A lysine on the C-terminal strand of the bacterial ribonuclease VapC stood out in the site addressed by this nanobody, with exposed backbone and short loops beside it. All structures and binding effects described here were calculated, and only experiments could confirm them.

Target sequence: MLIDTDVLIWHLRGNARAEGVIERGATKAISVVTYMEIAQGLRNKEEARRWQSLLANFDISVLQIEERVSSKAMFWMDEFALSHGLEIPDALIAATAETHGLVLLTGNSSDYRFLPGLTIKPFKP

Starting nanobody sequence: QVQLVESGGGLVQAGGSLRLSCAASGFTFSYYSMYWYRQAPGKEREWVAAIGAGGDGIEYADSVKGRFTISRDNAKNTVYLQMNSLKPEDTAVYYCYVFYGSDYWGQGTQVTVSA

Backbone model:
Amino acid sequence: MLIDTDVLIWHLRGNARAEGVIERGATKAISVVTYMEIAQGLRNKEEARRWQSLLANFDISVLQIEERVSSKAMFWMDEFALSHGLEIPDALIAATAETHGLVLLTGNSSDYRFLPGLTIKPFKP
Amino acid sequence: QVQLVESGGGLVQAGGSLRLSCAASGFTFSYYSMYWYRQAPGKEREWVAAIGAGGDGIEYADSVKGRFTISRDNAKNTVYLQMNSLKPEDTAVYYCYVFYGSDYWGQGTQVTVSA
Repeated sequence: MLIDTDVLIWHLRGNARAEGVIERGATKAISVVTYMEIAQGLRNKEEARRWQSLLANFDISVLQIEERVSSKAMFWMDEFALSHGLEIPDALIAATAETHGLVLLTGNSSDYRFLPGLTIKPFKP
Repeated sequence: QVQLVESGGGLVQAGGSLRLSCAASGFTFSYYSMYWYRQAPGKEREWVAAIGAGGDGIEYADSVKGRFTISRDNAKNTVYLQMNSLKPEDTAVYYCYVFYGSDYWGQGTQVTVSA
């Protein structure tokens, strides 16, 4: 399962449903784009420590933007930027999920559902 | 023209099992993720399960995880939902769903679980 940025933000803000999803069970992954979005939004060193502890404690893998990922994202930008307002971070996150055969967990399903080959699990905070 | 046709609903006692089927046509079924949703009376339609085009990428709503199993047969253009250990709260109309340029829903199949 690939975890979208918004779900991790909910967890860092103490949301119980995000805690339940992230703390339970199986192997979890994030895109390096999500990693950078979280890092950019950290407000202080205590949040930075919580972020690193979250990644370590729950076996969250960080998936890099490999050539397959960037190529898929570029194709989707050509197809969907004008028609659906697809933004670069979302394209790269979704392409990471699709190229790895992972389900994307997101609270923003409408931003992604038009992408062919992507499988979505909705998150309700 | 995309068509999704659900079948296999019915009345069952709590603890029982049902298997839903969704026959798909009008698009290249094997290229698309398939979804089950359900809607109980007076409630919003809720996501139940998802399966990726190749039969991987499987996820469930927390309320059904461990009891329901989604599967697909790309040779038959069919997605299935095996529902075990049914509870009265599983009572709903179950819908098959795909996004293929637009949202497409089946007509739904009623599942009723009696105490």

Residues were numbered sequentially along each chain, without an antibody numbering scheme. In the starting model, target Lys121 lay among binder Trp47, Glu59 and Tyr60. Binder Ser33 and Tyr35 hydrogen-bonded to the preceding target segment, Leu118 to Ile120, while CDR3 met target Arg113 and Phe114. Each mutant was compared with the parent sequence, meaning the best design at that point.

D103E, in CDR3, left computed binding about the same. Binder Asp103 had formed a salt bridge with target Arg113, which the longer glutamate kept while adding packing against the arginine. Elsewhere, binder Tyr35 lost its hydrogen bond to the target Leu118 backbone. Either acid appeared adequate, and aspartate was retained.

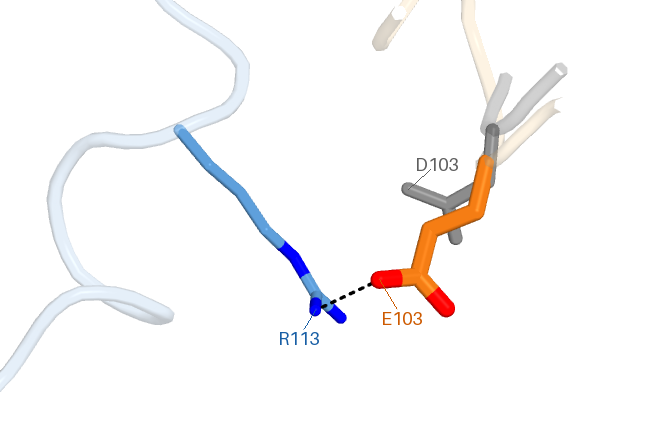
D103E beside target Arg113, with the old side chain in gray, the new one in orange and the target in blue. Throughout, dashed lines are the polar contacts of just the one model drawn; only those that persist from model to model count as bonds in the text.

The double mutant S33M/G57S, spanning CDR1 and CDR2, scored far below the parent sequence. Binder Ser33 had hydrogen-bonded to the target Leu118 backbone and to Thr119, against which it also packed, whereas Gly57 had only grazed target Gly101, Val103 and Thr119. The mutant could not be placed reliably. Losing the serine hydroxyl was a plausible cause, but the two effects were not separated.

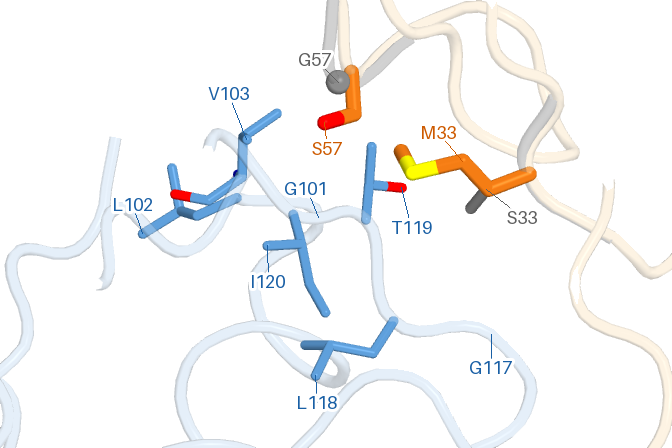
S33M and G57S overlaid on the parent pose, with target Gly101 to Val103 and Gly117 to Ile120.

E59R, in CDR2, brought a large predicted loss. The binder glutamate had rested against target Val103 and Lys121 and formed a salt bridge with the lysine. No dependable complex emerged with arginine, probably because the reversed charge turned attraction into repulsion.

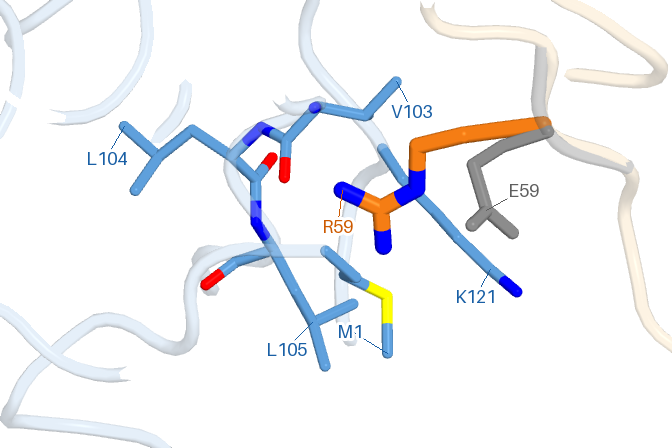
E59R overlaid on the parent pose, near target Met1, Val103 and Lys121.

With G57D, computed binding went down sharply. Binder Gly57 had sat at the edge of target Gly101, Val103 and Thr119, and the mutant's orientation was uncertain. A carboxylate is costly to strip of water, and this uncharged patch may have offered little compensation.

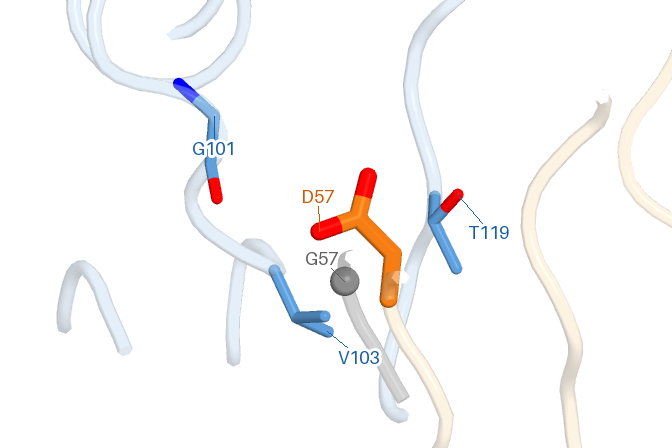
G57D with target Gly101, Val103 and Thr119.

The CDR3 mutant F99E was far inferior by the score. Binder Phe99 had packed against target Arg113 and Phe114, and its replacement left no convincing binding mode. Although glutamate can pair with arginine, the aromatic surface seemed to matter more here.

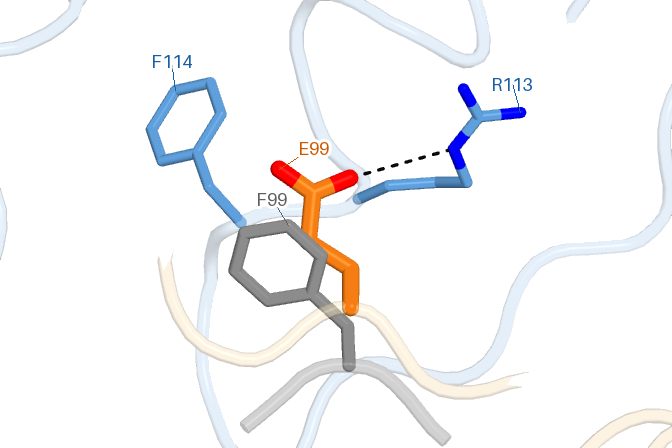
F99E with target Arg113 and Phe114.

Y35F, in CDR1, made the modelled interaction much weaker. Binder Tyr35 had hydrogen-bonded to the backbone of target Leu118 and Ile120, and the mutant had no well-defined placement. Because phenylalanine lacks only the hydroxyl, the result pointed to that group as an anchor.

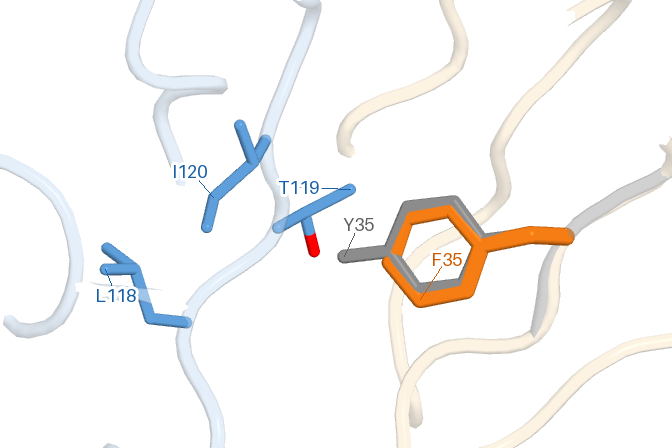
Y35F superposed on the parent pose, with target Leu118, Thr119 and Ile120.

D56I, in CDR2, gave a predicted gain and entered the parent sequence. Both side chains merely brushed target Gly101. The model also lost the bond from binder Tyr35 to target Leu118 and the salt bridge from binder Asp62 to target Arg24, so the contacts did not explain the gain.

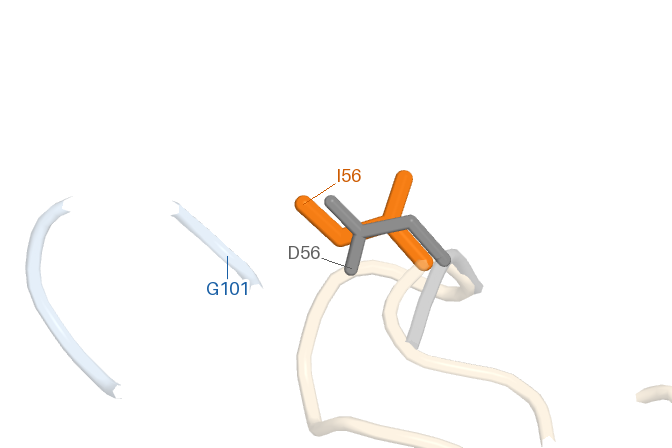
D56I beside target Gly101.

Y35W scored far below this new parent sequence. Binder Tyr35 had still bonded to the target Ile120 backbone, but the tryptophan mutant could not be positioned with confidence. The bulkier indole presumably could not put its hydrogen-bond donor where the hydroxyl had been.

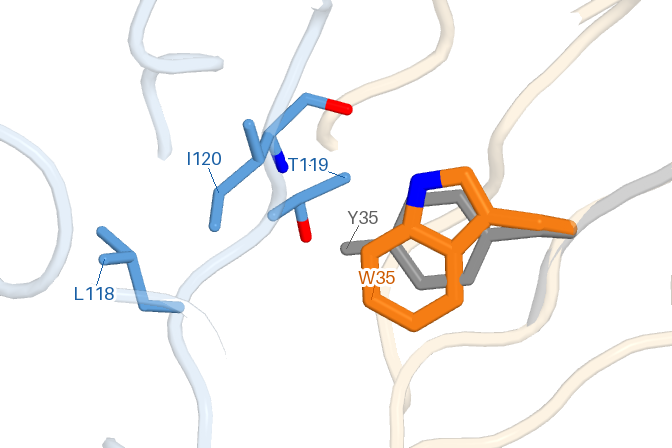
Y35W overlaid on the parent pose, with target Leu118 to Ile120.

Y35L also produced a large predicted loss. Leucine had no polar group to replace the tyrosine's bond to target Ile120, and no reliable complex was obtained. Hydrophobic bulk alone appeared to be a poor partner for exposed backbone.

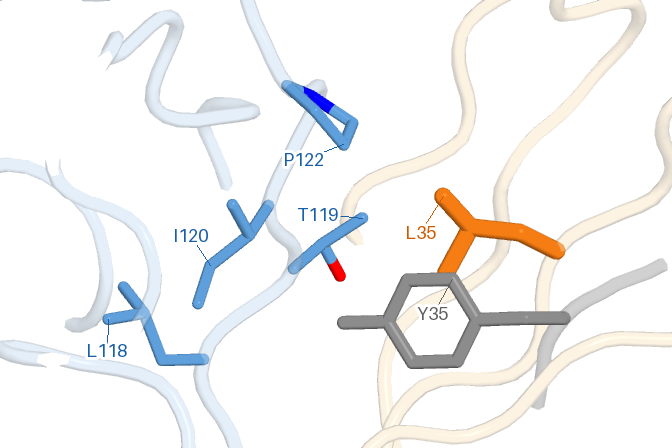
Y35L with target Leu118, Thr119, Ile120 and Pro122.

Computed binding went down steeply with S33L. Binder Ser33 had fitted against target Thr119, hydrogen-bonding to it and to the Leu118 backbone, whereas the mutant's placement was unresolved. Leucine probably both removed these bonds and crowded the strand, as methionine may have done earlier.

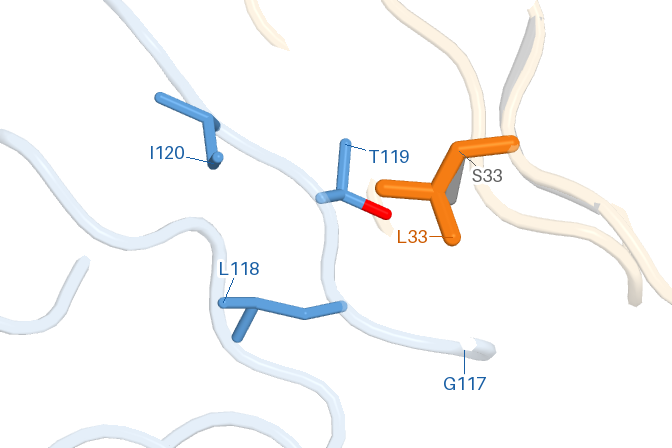
S33L superposed on the parent pose, with target Gly117 to Ile120.

The CDR3 double mutant Y97N/F99Y was superior by the score, and both mutations were carried forward. Binder Tyr97 had scarcely reached target Arg113, whereas Asn97 hydrogen-bonded to it. Binder Tyr99 preserved the aromatic packing against target Arg113 and Phe114. The added bond may have helped, but neither mutation was tested alone.

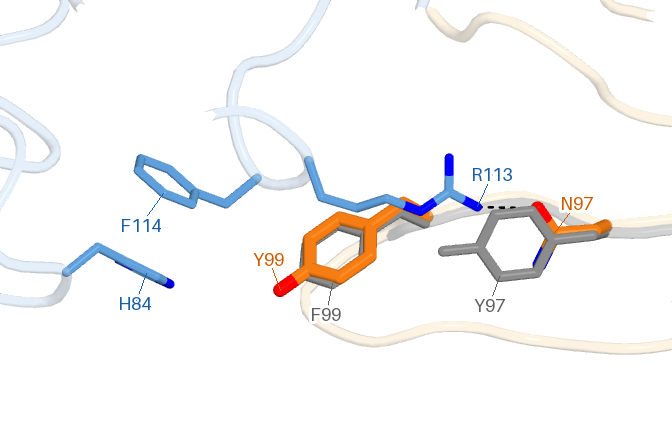
Y97N and F99Y with target His84, Arg113 and Phe114.

Y31K, in CDR1, scored about level with the parent sequence and was not adopted. Tyrosine and lysine each made only marginal contact with target Gly117, suggesting that this side chain contributed little.

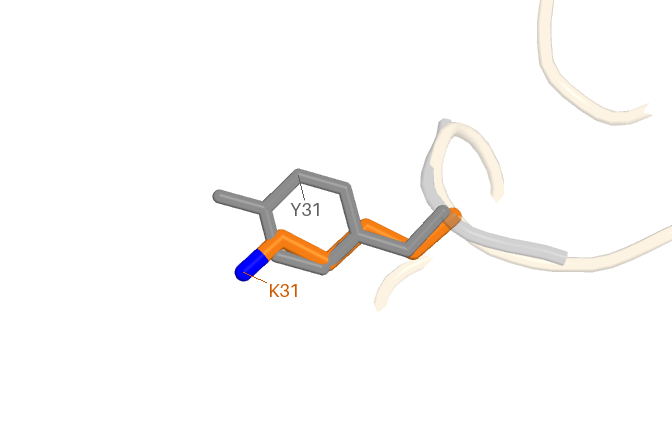
Y31K, with no target residue near enough to be drawn.

With G57A, the modelled interaction became stronger, and the mutant became the parent sequence. Where binder Gly57 had only skimmed the surface, alanine packed against target Gly101 and Leu102. A small nonpolar methyl group apparently suited the patch where aspartate had fared badly.

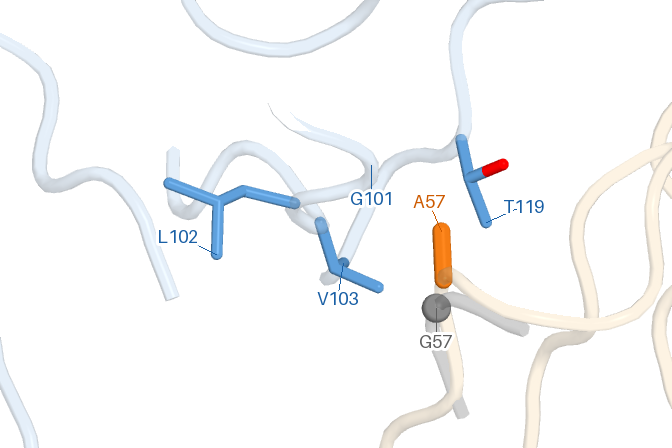
G57A with target Gly101, Leu102, Val103 and Thr119.

The CDR1 pair Y31G/Y35M was far inferior by the score. Neither new residue kept a stable target contact, so the hydrogen bond to target Ile120 disappeared, and binder Ala57 also lost its packing against target Leu102. Earlier results at position 35 made Y35M the likelier cause, although a contribution from the flexible glycine could not be excluded.

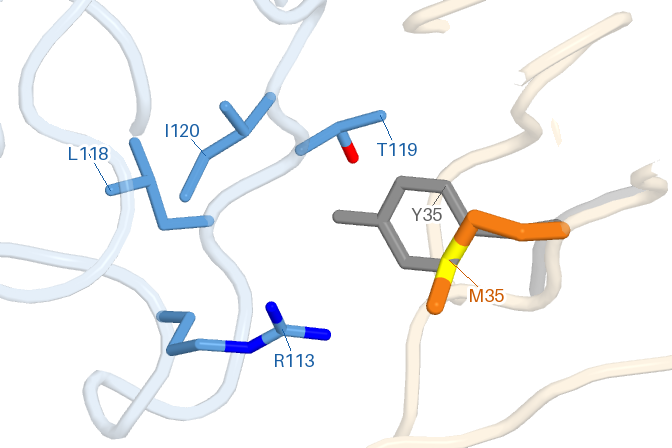
Y35M with target Arg113 and Leu118 to Ile120.

Computed binding went up with A53P, in CDR2, and the mutation was kept. Binder Ala53 had made no consistent contact, whereas proline lay against target Gly117. A glycine leaves its backbone open to close approach, which may have suited the compact ring, and proline may also have stiffened the binder loop.

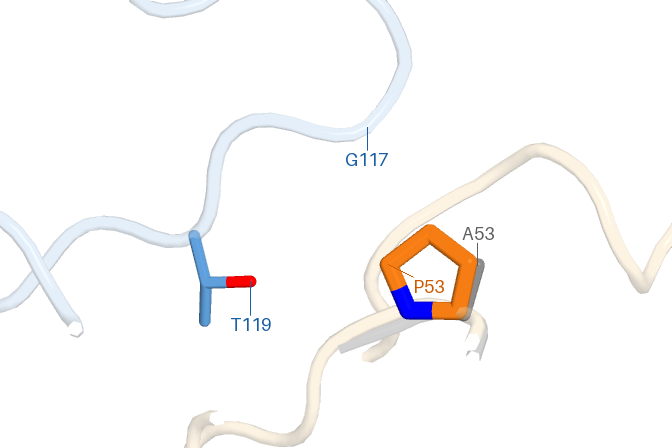
A53P with target Gly117 and Thr119.

P53L scored below the parent sequence, so proline stayed. Leucine still packed against target Gly117, and the contacts alone did not account for the difference. Proline's shape or its restraint of the backbone was a possible explanation.

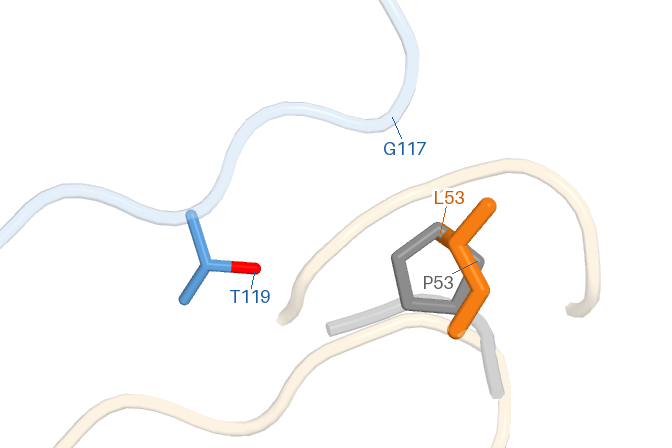
P53L with target Gly117 and Thr119.

The best design overall combined A53P, D56I, G57A, Y97N and F99Y. It scored far above the starting nanobody, and its interface was predicted with confidence.

Final nanobody sequence: QVQLVESGGGLVQAGGSLRLSCAASGFTFSYYSMYWYRQAPGKEREWVAAIGPGGIAIEYADSVKGRFTISRDNAKNTVYLQMNSLKPEDTAVYYCNVYYGSDYWGQGTQVTVSA

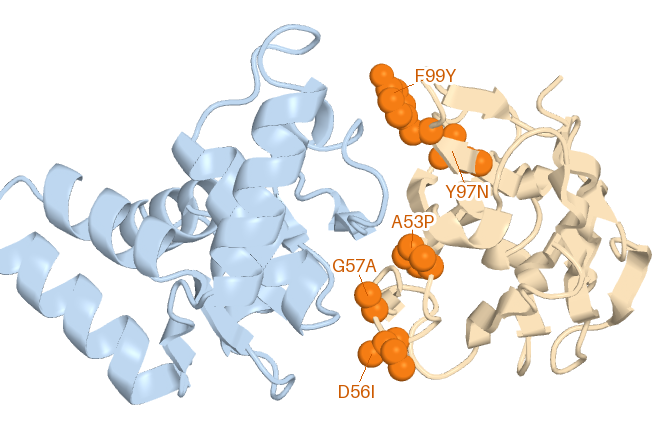
The final complex, with the target in pale blue, the binder in pale orange and side chains that differ from the start as orange spheres.

Above all, the predictions favored hydrogen bonds to the target segment from Leu118 to Ile120, supplied by a small serine at binder position 33 and a tyrosine hydroxyl at 35. Around target Lys121, the final model retained packing by binder Trp47 and Glu59 and a backbone hydrogen bond from binder Tyr60. The salt bridge to that lysine now came from binder Asp62, which again paired with target Arg24, although binder Lys65 placed a like charge nearby. Target Arg113 and Phe114 were best matched by an aromatic ring at binder position 99, with Asn97 and an acid at 103 engaging the arginine.

In CDR2, the predictions favored compact nonpolar residues, proline at 53 against target Gly117 and alanine at 57 against target Gly101 and Leu102, together with isoleucine at 56 for reasons that remained unclear. They argued against bulky hydrophobic side chains at binder position 33, every tested replacement of Tyr35, an acid at 57 or 99, a positive charge at 59, and leucine in place of Pro53.